Mutating a nanobody against DNA protection during starvation protein

The target is DNA protection during starvation protein: MVRKSREIVDLDVDELIDDLNKALADEWLAFYQYWVGAKVIEGPMRVIVEPELKEHAEEELEHAEKLADRISQLGGDPLLEPSKWFEETNCGYSAPEDSHVRPILEQNIEGERCAIDTYKELIDKVKGKDEVTRALLLDILKDELEHEEELADFKDDMNMMGYTHGNK

The starting nanobody, numbered sequentially rather than by an antibody scheme: QVQLQESGGGLVQPGGSLRLSCAASGSDSVLNLMGWYRQAPGKQRELVAAITYSGKTIYADSVKGRFTISRDNAKNTVYLQMNSLKPEDTAVYYCTAYTEPIDEEYWGQGTQVTVSS

Here is the predicted structure of the unmutated complex.
């Protein structure tokens, strides 16, 4: 039986489910990248950066839950196999081979910037055609913008390398 | 060679307040992170709070809402306002500072805080 949730969507629902599953793959890989980054991070700045990475990981898992629930509501299946995450991802995955705070921040900033572009594009695609999905994606985009800002602020703090005037 | 000098410790009754100060001297570099750790007798040293040069903060869960960290970048001084003090807060409090360019972490000598009726 076709459910009402599909009937009120004014675009190809199977294509939308594919797009949401690609975003779901991005979220799972971002969750793991943040989670494992927090586990391996080193250096004195880790005391303030590590908790932020853990919080971001938890929020990425919340995003994955919201996307999976929407996919199911539209009559689709969320990606059933973790191996499909790597095939479907828009943004990829960057292992923290260098555990220093700086490369870890840089990798996650790159991931957030890709996620922001991806969600903006999908929001534009569904605008005026599936406002329920658009509202969900706007909530996620807001979080990703905050994530990118928080990471960039830490990187800026690390890049403060000059001497203050009068510090002679 | 950065040197850290703590002040403001002492004896206070439960529910009371103290304000710790830590002045850094001898630094030619920006202090990217400053903070406070504490160590109670027989326990491991633990983070209390830290603050970056730009003012981002982190607090241990046990002190959130009661303690406030701040810094004066012109004076290279970090402060810890400790309100609603509890016997569990009794410890030696150590000031720390970190500078990224030379990747060095500095520690003060510590100041005793005792919360007792």
């Amino acid at each position: 039986m076709v459910r009402k949730s599909r009937e009120i969507v004014d675009l190809d629902v199977d294509e939308l489910i594919d797009d949401l599953n690609k975003a779901l793959a991005d979220e799972w890989l971002a969750f793991y990248q943040y989670w494992v980054g927090a586990k391996v991070i080193e250096g004195p700045m880790r005391v303030i950066v590590e908790p932020e990475l853990k919080e971001h990981a938890e929020e990425e898992l919340e995003h994955a839950e919201k996307l999976a629930d929407r996919i199911s509501q539209l009559g689709g299946d969320p990606l059933l196999e973790p191996s499909k995450w790597f095939e479907e991802t828009n943004c990829g995955y960057s292992a923290p081979e260098d555990s220093h705070v700086r490369p870890i921040l840089e990798q996650n900033i790159e991931g957030e910037r890709c996620a922001i572009d991806t969600y903006k594009e999908l929001i534009d695609k569904v605008k005026g055609k599936d406002e329920v999905t658009r509202a969900l994606l706007l909530d996620i985009l807001k979080d990703e913008l905050e994530h990118e800002e928080e990471l960039a602020d830490f990187k800026d703090d690390m890049n403060m390398m000059g001497y203050t005037h009068g510090n002679k | 060679q950065v040197q850290l000098q703590e002040s403001g410790g002492g004896l206070v009754q439960p529910g009371g307040s103290l304000r710790l100060s830590c002045a850094a001297s001898g630094s030619d570099s920006v202090l990217n992170l400053m903070g406070w750790y504490r160590q109670a007798p027989g326990k491991q040293r633990e983070l209390v709070a830290a603050i970056t040069y730009s003012g981002k903060t982190i607090y241990a869960d046990s002190v959130k809402g009661r303690f406030t960290i701040s810094r004066d970048n012109a004076k290279n001084t970090v402060y810890l306002q400790m309100n609603s003090l509890k016997p569990e807060d009794t410890a030696v409090y150590y000031c720390t500072a970190y500078t990224e360019p030379i990747d060095e972490e500095y520690w003060g000598q510590g100041t005793q805080v005792t919360v007792s009726s």

All structures and binding outcomes here are computed, not measured.

1. Problem: Is E100L a help, a hindrance or neither for predicted binding? Solution: A large hindrance. In the starting design, this CDR3 glutamate forms a salt bridge with the target's R102 and rests against its M158. Leucine cannot pair charges, but the mutant has no reliable modelled position, so the cause is uncertain.

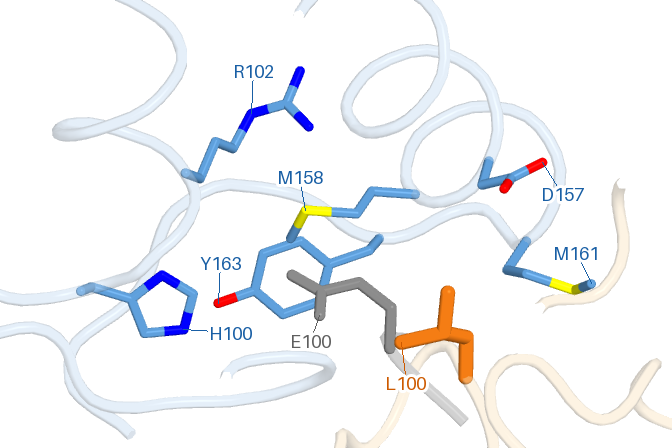
E100L near target R102 and M158, with the old side chain gray, the new one orange and target residues blue. Throughout, dashed lines are the polar contacts of just the one model drawn; the text counts only contacts that most of the models share.

2. Problem: Is the Y53R, S54P, E100Y, P101N mutant predicted to bind less or more avidly than the current lead? Solution: Far less avidly. Binder S54 hydrogen-bonds to target D157 through both backbone and side chain, and proline has neither an amide hydrogen nor a hydroxyl. That may contribute, though the other mutations could too.

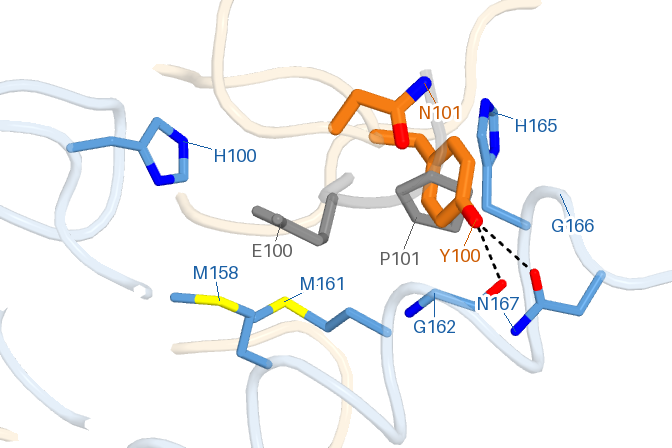
E100Y and P101N, with target M158, M161 and G162.

3. Problem: Does K56F strengthen predicted binding? Solution: No, it gets much weaker. The CDR2 lysine lies against the target's D153 and F154. Phenylalanine replaces a flexible, charged chain with a rigid ring, but without a dependable structure, contacts cannot explain the drop.

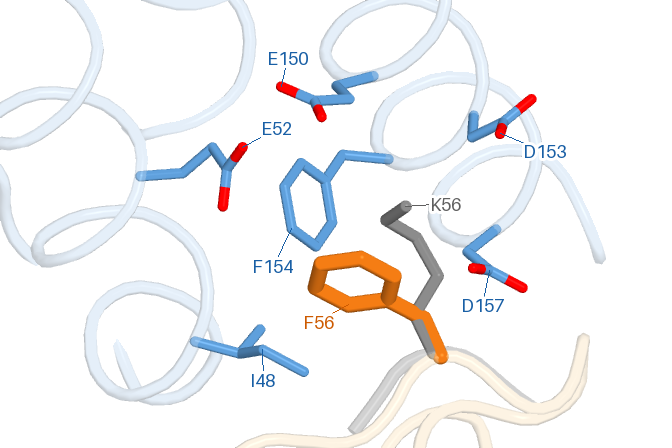
K56F laid onto the current lead's pose, beside target D153, F154 and D157.

4. Problem: Does the Y98M mutant hold the target more tightly? Solution: Seemingly not; its predicted grip loosens sharply. Y98 in CDR3 sits against the target's P44 and M45. Aromatic rings stack well on proline, and flexible methionine may be a poor substitute for that flat surface.

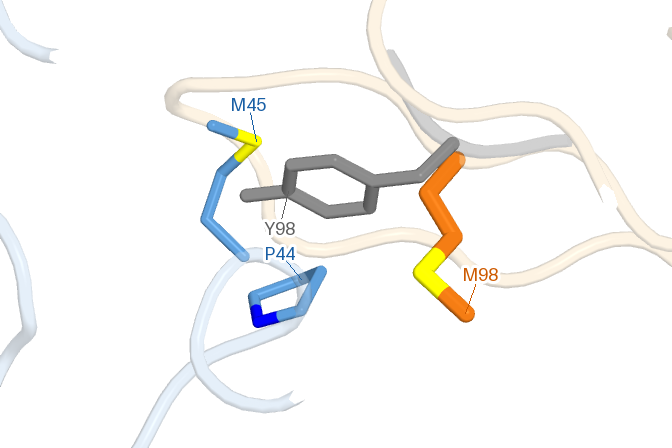
Y98M, with target P44 and M45.

5. Problem: Do V30L, L33D, Y53F and S54N tighten or loosen the modelled complex? Solution: They loosen it greatly. In the current lead, binder L33 touches target M45, while binder V30 and Y53 meet target M160. Placing a charged aspartate against methionine is plausibly costly, but this mutant does not isolate that effect.

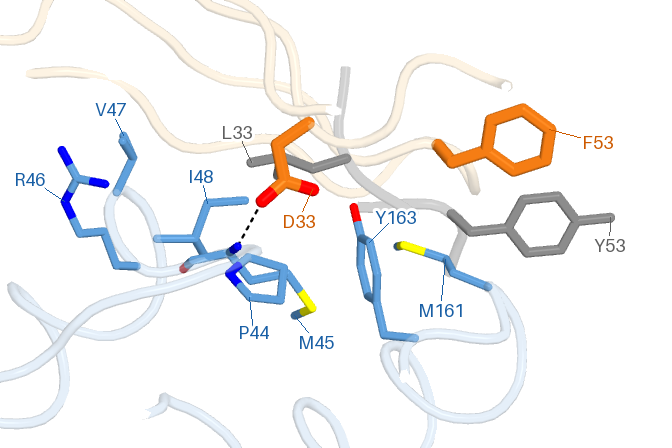
L33D and Y53F, with target P44, M45, I48 and M161.

6. Problem: Do L33I, Y53Q, K56N and T57F tend to improve or spoil predicted binding? Solution: They spoil it badly. The first three alter residues that meet the target's M45, M160, D153 and F154, while binder T57 only grazes target I48. No convincing complex emerges to show which change matters.

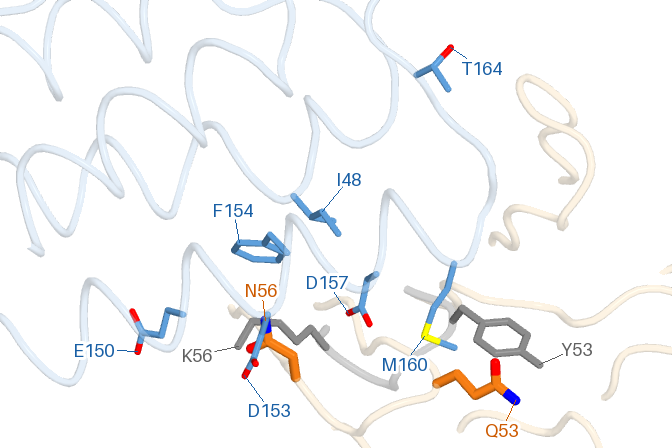
K56N and Y53Q, with target D153, F154 and M160.

7. Problem: What is the verdict on I58N: help, hindrance or neither? Solution: A predicted help, and this mutant replaces the starting design as the current lead. The CDR2 isoleucine leans on the target's I48 and P51, whereas asparagine hydrogen-bonds to the backbone of target V47. A polar group reaching that backbone seems to suit the spot better than nonpolar bulk.

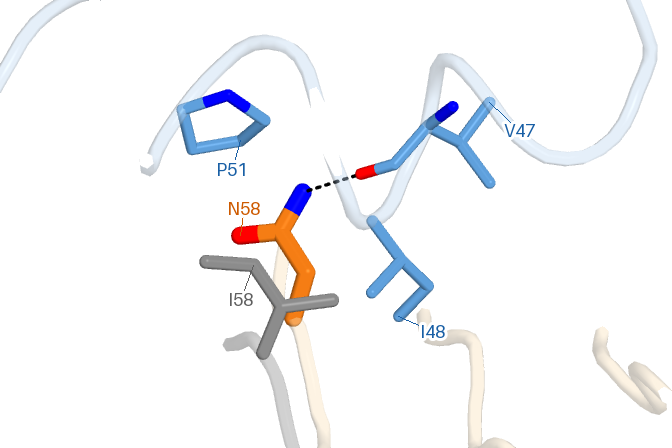
I58N, with target V47, I48 and P51.

8. Problem: Should we expect the V30I mutant to bind less or more avidly? Solution: About equally avidly in the model, so the current lead keeps valine. This CDR1 residue touches target M160, and the larger isoleucine also reaches the target's M161 and G162. Wider contact alone brings no clear gain.

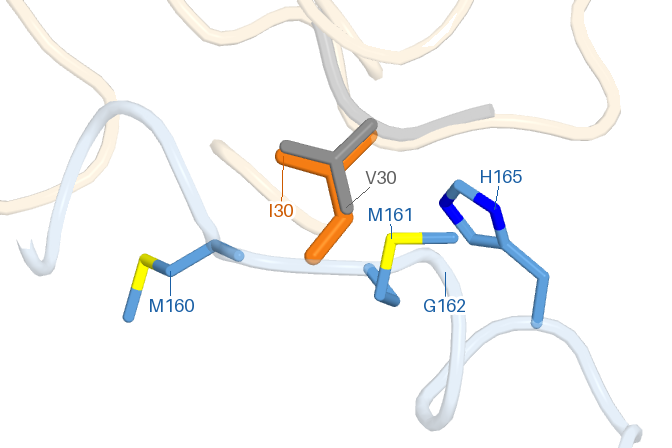
V30I, with target M160, M161 and G162.

9. Problem: Do L33F, A50Y, N58Y and E100Q strengthen binding? Solution: No, predicted binding gets far weaker. Binder L33, A50 and N58 gather around the target's V47 and I48, so three aromatic rings may crowd that patch. The mutant also gives up the N58 amide and the E100 charge, and it cannot be placed reliably enough to separate these effects.

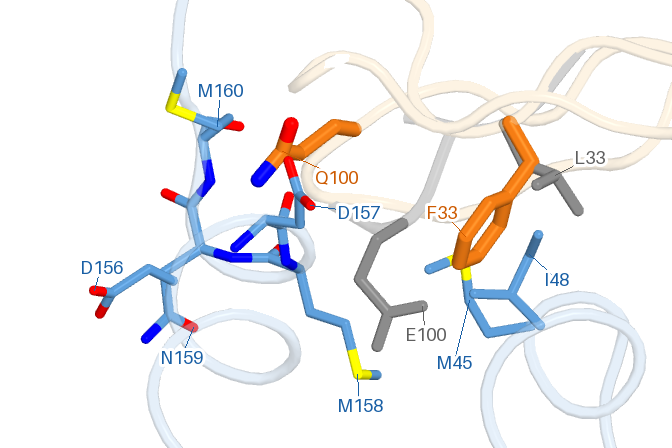
E100Q and L33F laid onto the current lead's pose, near target M45, I48 and M158.

10. Problem: Does the V30I, S54T, K56F, E100L mutant hold on more tightly? Solution: Seemingly yes; its predicted grip improves, and all four mutations enter the current lead. Binder I30 reaches target M161 as well as M160, and binder T54 keeps serine's hydrogen bonds to target D157 while also pressing against it. Binder F56 trades lysine's salt bridge to target D153 for a ring lying across the target's D153, F154 and D157. Binder L100 likewise gives up a salt bridge and nestles against the target's M45, R102 and M158. Elsewhere, binder L33 gains target P44, and binder N32 loses its hydrogen bond to the backbone of target D157. K56F and E100L each fare badly alone in the starting design, so their value evidently depends on the surrounding sequence, which now includes N58.

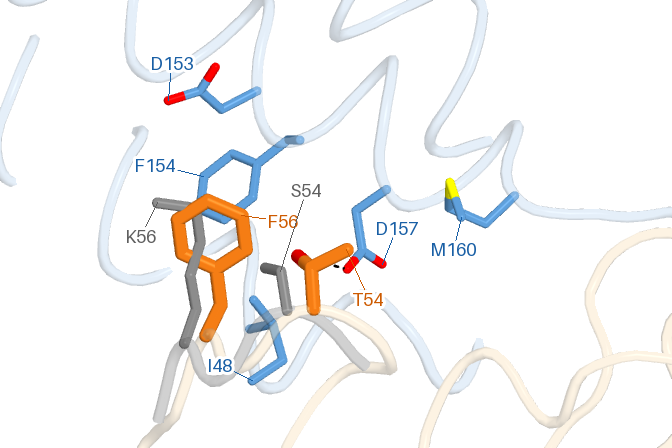
K56F and S54T, with target D153, F154 and D157.

11. Problem: In the model, do Y53F, F56K, L100Y and P101R tighten or loosen the complex? Solution: They loosen it severely. Binder L100 and P101 face the target's M45, M158 and M161, where a bulky tyrosine and a charged arginine may fit poorly. The ring at binder position 56 goes too, so no single cause stands out.

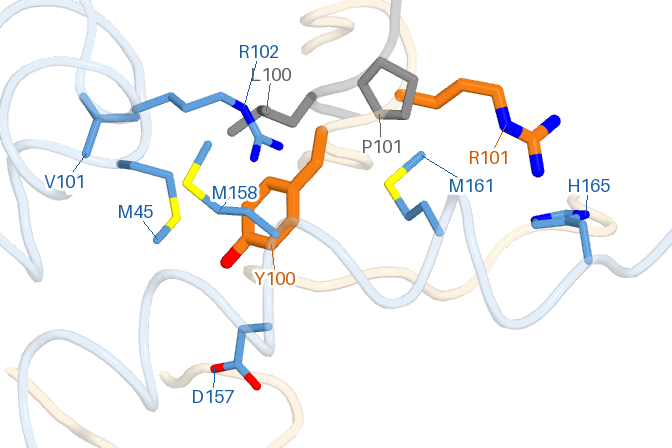
L100Y and P101R, with target M45, R102, M158 and M161.

12. Problem: Do D28V, Y53D, T54I and L100R improve or spoil predicted binding? Solution: They spoil it heavily. T54I removes the hydroxyl that bonds to target D157, Y53D takes a ring away from target M160, and L100R brings positive charge toward target R102. Any of these might hurt, but no trustworthy structure confirms it.

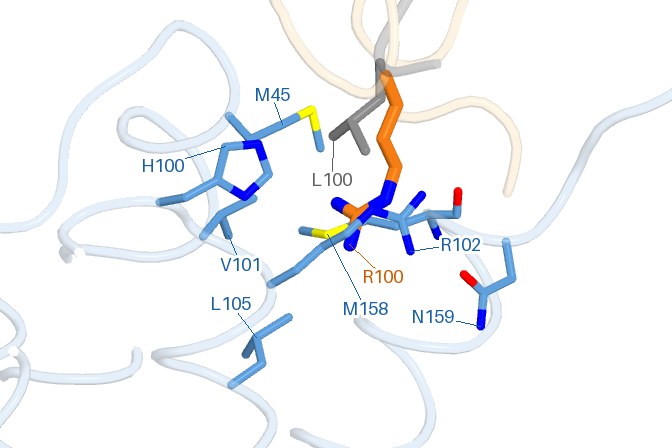
L100R laid onto the current lead's pose, near target M45, R102 and M158.

13. Problem: Is P101L a help, a hindrance or neither? Solution: A help to predicted binding, and it joins the current lead. Proline touches target M161, whereas leucine reaches G162 and Y163 in the same target loop. Binder D28 also settles against target Y163. The longer nonpolar side chain may let CDR3 and CDR1 hold this loop together.

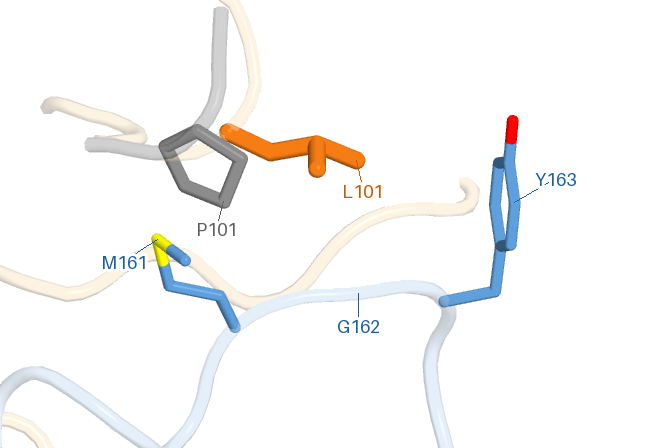
P101L, with target M161, G162 and Y163.

14. Problem: Is the N58A mutant predicted to bind less or more avidly? Solution: About equally, so asparagine stays. Alanine loses the hydrogen bond to the backbone of target V47 and only brushes the target's V47 and I48. That bond therefore looks dispensable, and the earlier gain from I58N may owe more to removing isoleucine.

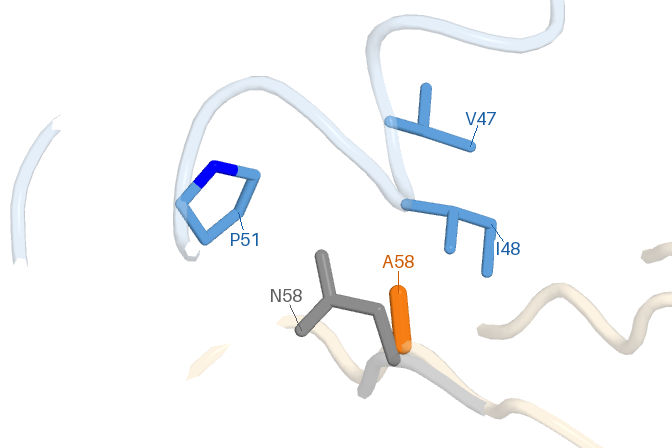
N58A, with target V47, I48 and P51.

15. Problem: Does D28E strengthen binding? Solution: No, predicted binding stays about the same, and aspartate is kept. Binder D28 rests on target Y163 and shares a backbone hydrogen bond with target T164. Glutamate merely skims that tyrosine, and binder L101 loses touch with it too, suggesting that these contacts have some slack.

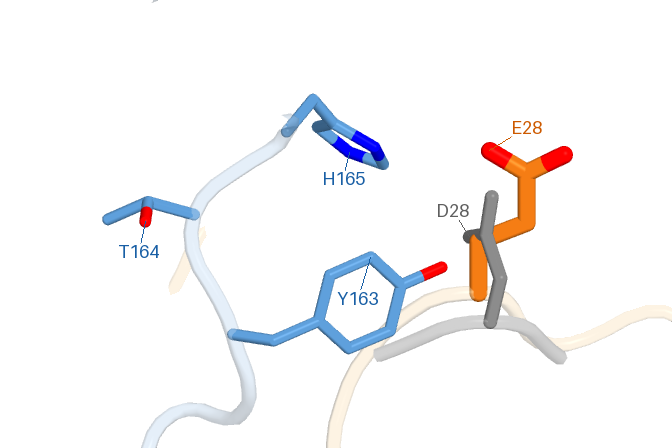
D28E, with target Y163, T164 and H165.

16. Problem: Does the T52F mutant hold the target more tightly? Solution: Seemingly not; its modelled grip is far looser. The small CDR2 threonine both touches target I48 and hydrogen-bonds to target D157. Phenylalanine cannot supply that hydroxyl and is probably too large for the space.

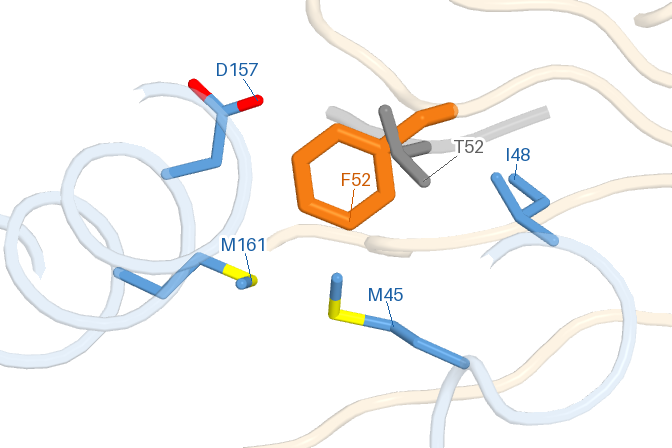
T52F, with target M45, I48 and D157.

17. Problem: Does L100V tighten or loosen the computed complex? Solution: It loosens it, so leucine stays. In the current lead, leucine spans the target's M45, M158 and M161, while the shorter valine misses M45. Binder I30 also loses target M161, and binder F56 loses target D157, although binder N32 and L101 gain contacts. Reach appears to matter here as well as nonpolar character.

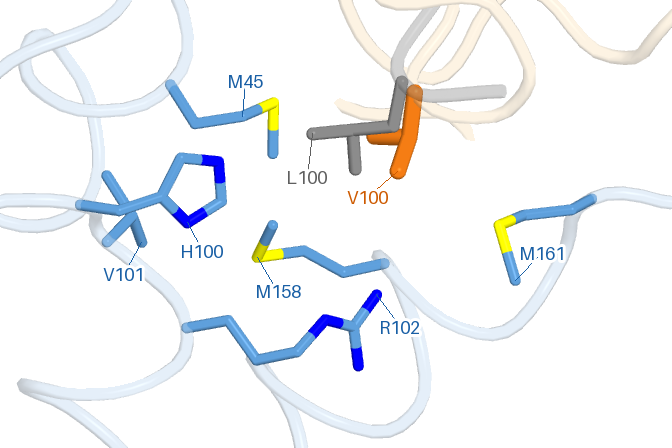
L100V, with target M45, M158 and M161.

18. Problem: Do S29T, N32L, T54L and F56I tend to improve or spoil predicted binding? Solution: They spoil it greatly. The new leucines find nonpolar contacts, but binder position 32 loses its hydrogen bond to the backbone of target M160, and position 54 loses its side-chain bond to target D157. Binder I56 no longer reaches that aspartate, and binder L100 slips off target M45. The added contacts apparently cannot offset the losses, though no mutation can be singled out.

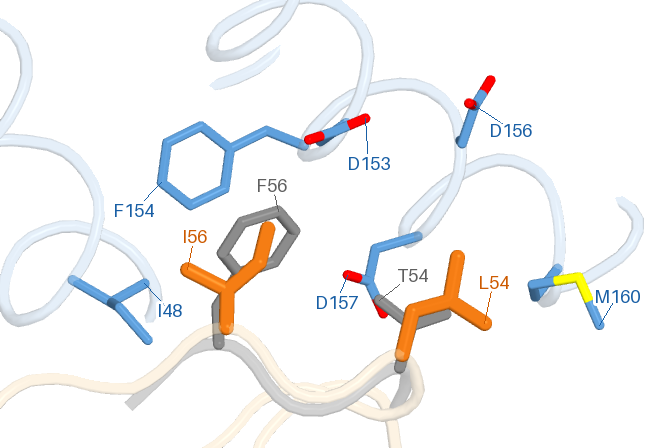
F56I and T54L, with target D153, F154, D157 and M160.

The best design overall is mutant 13, which carries V30I, S54T, K56F, I58N, E100L and P101L. It has a confidently modelled interface and is predicted to bind far better than the start.

Its sequence: QVQLQESGGGLVQPGGSLRLSCAASGSDSILNLMGWYRQAPGKQRELVAAITYTGFTNYADSVKGRFTISRDNAKNTVYLQMNSLKPEDTAVYYCTAYTLLIDEEYWGQGTQVTVSS

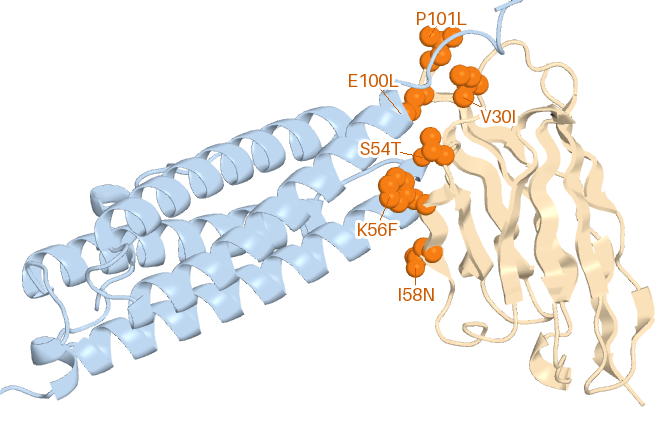
The whole final complex, with the target pale blue, the binder pale orange and the side chains that differ from the start as orange spheres.

What does this target want from a binder? The predictions favor nonpolar side chains over its methionine-rich surface. Binder L100 spans the target's M45, M158 and M161, binder L33 and Y98 cover its P44 and M45, and binder I30 and Y53 meet its M160. Leucine at binder position 101 extends the interface to the target's G162 and Y163.

Around target D157, they favor small hydroxyl-bearing residues at binder positions 52 and 54. Binder F56 fits alongside, although it and L100 succeed only in combination with other mutations. Binder position 58 does well with asparagine or alanine, and positions 28 and 30 tolerate conservative swaps.

The predictions argue against a bulky ring at binder position 52, methionine in place of the ring at 98, and shortening leucine to valine at 100. More tentatively, since the evidence comes from combined mutations, they discourage losing the hydroxyl at 54 or adding charges against the target's methionines.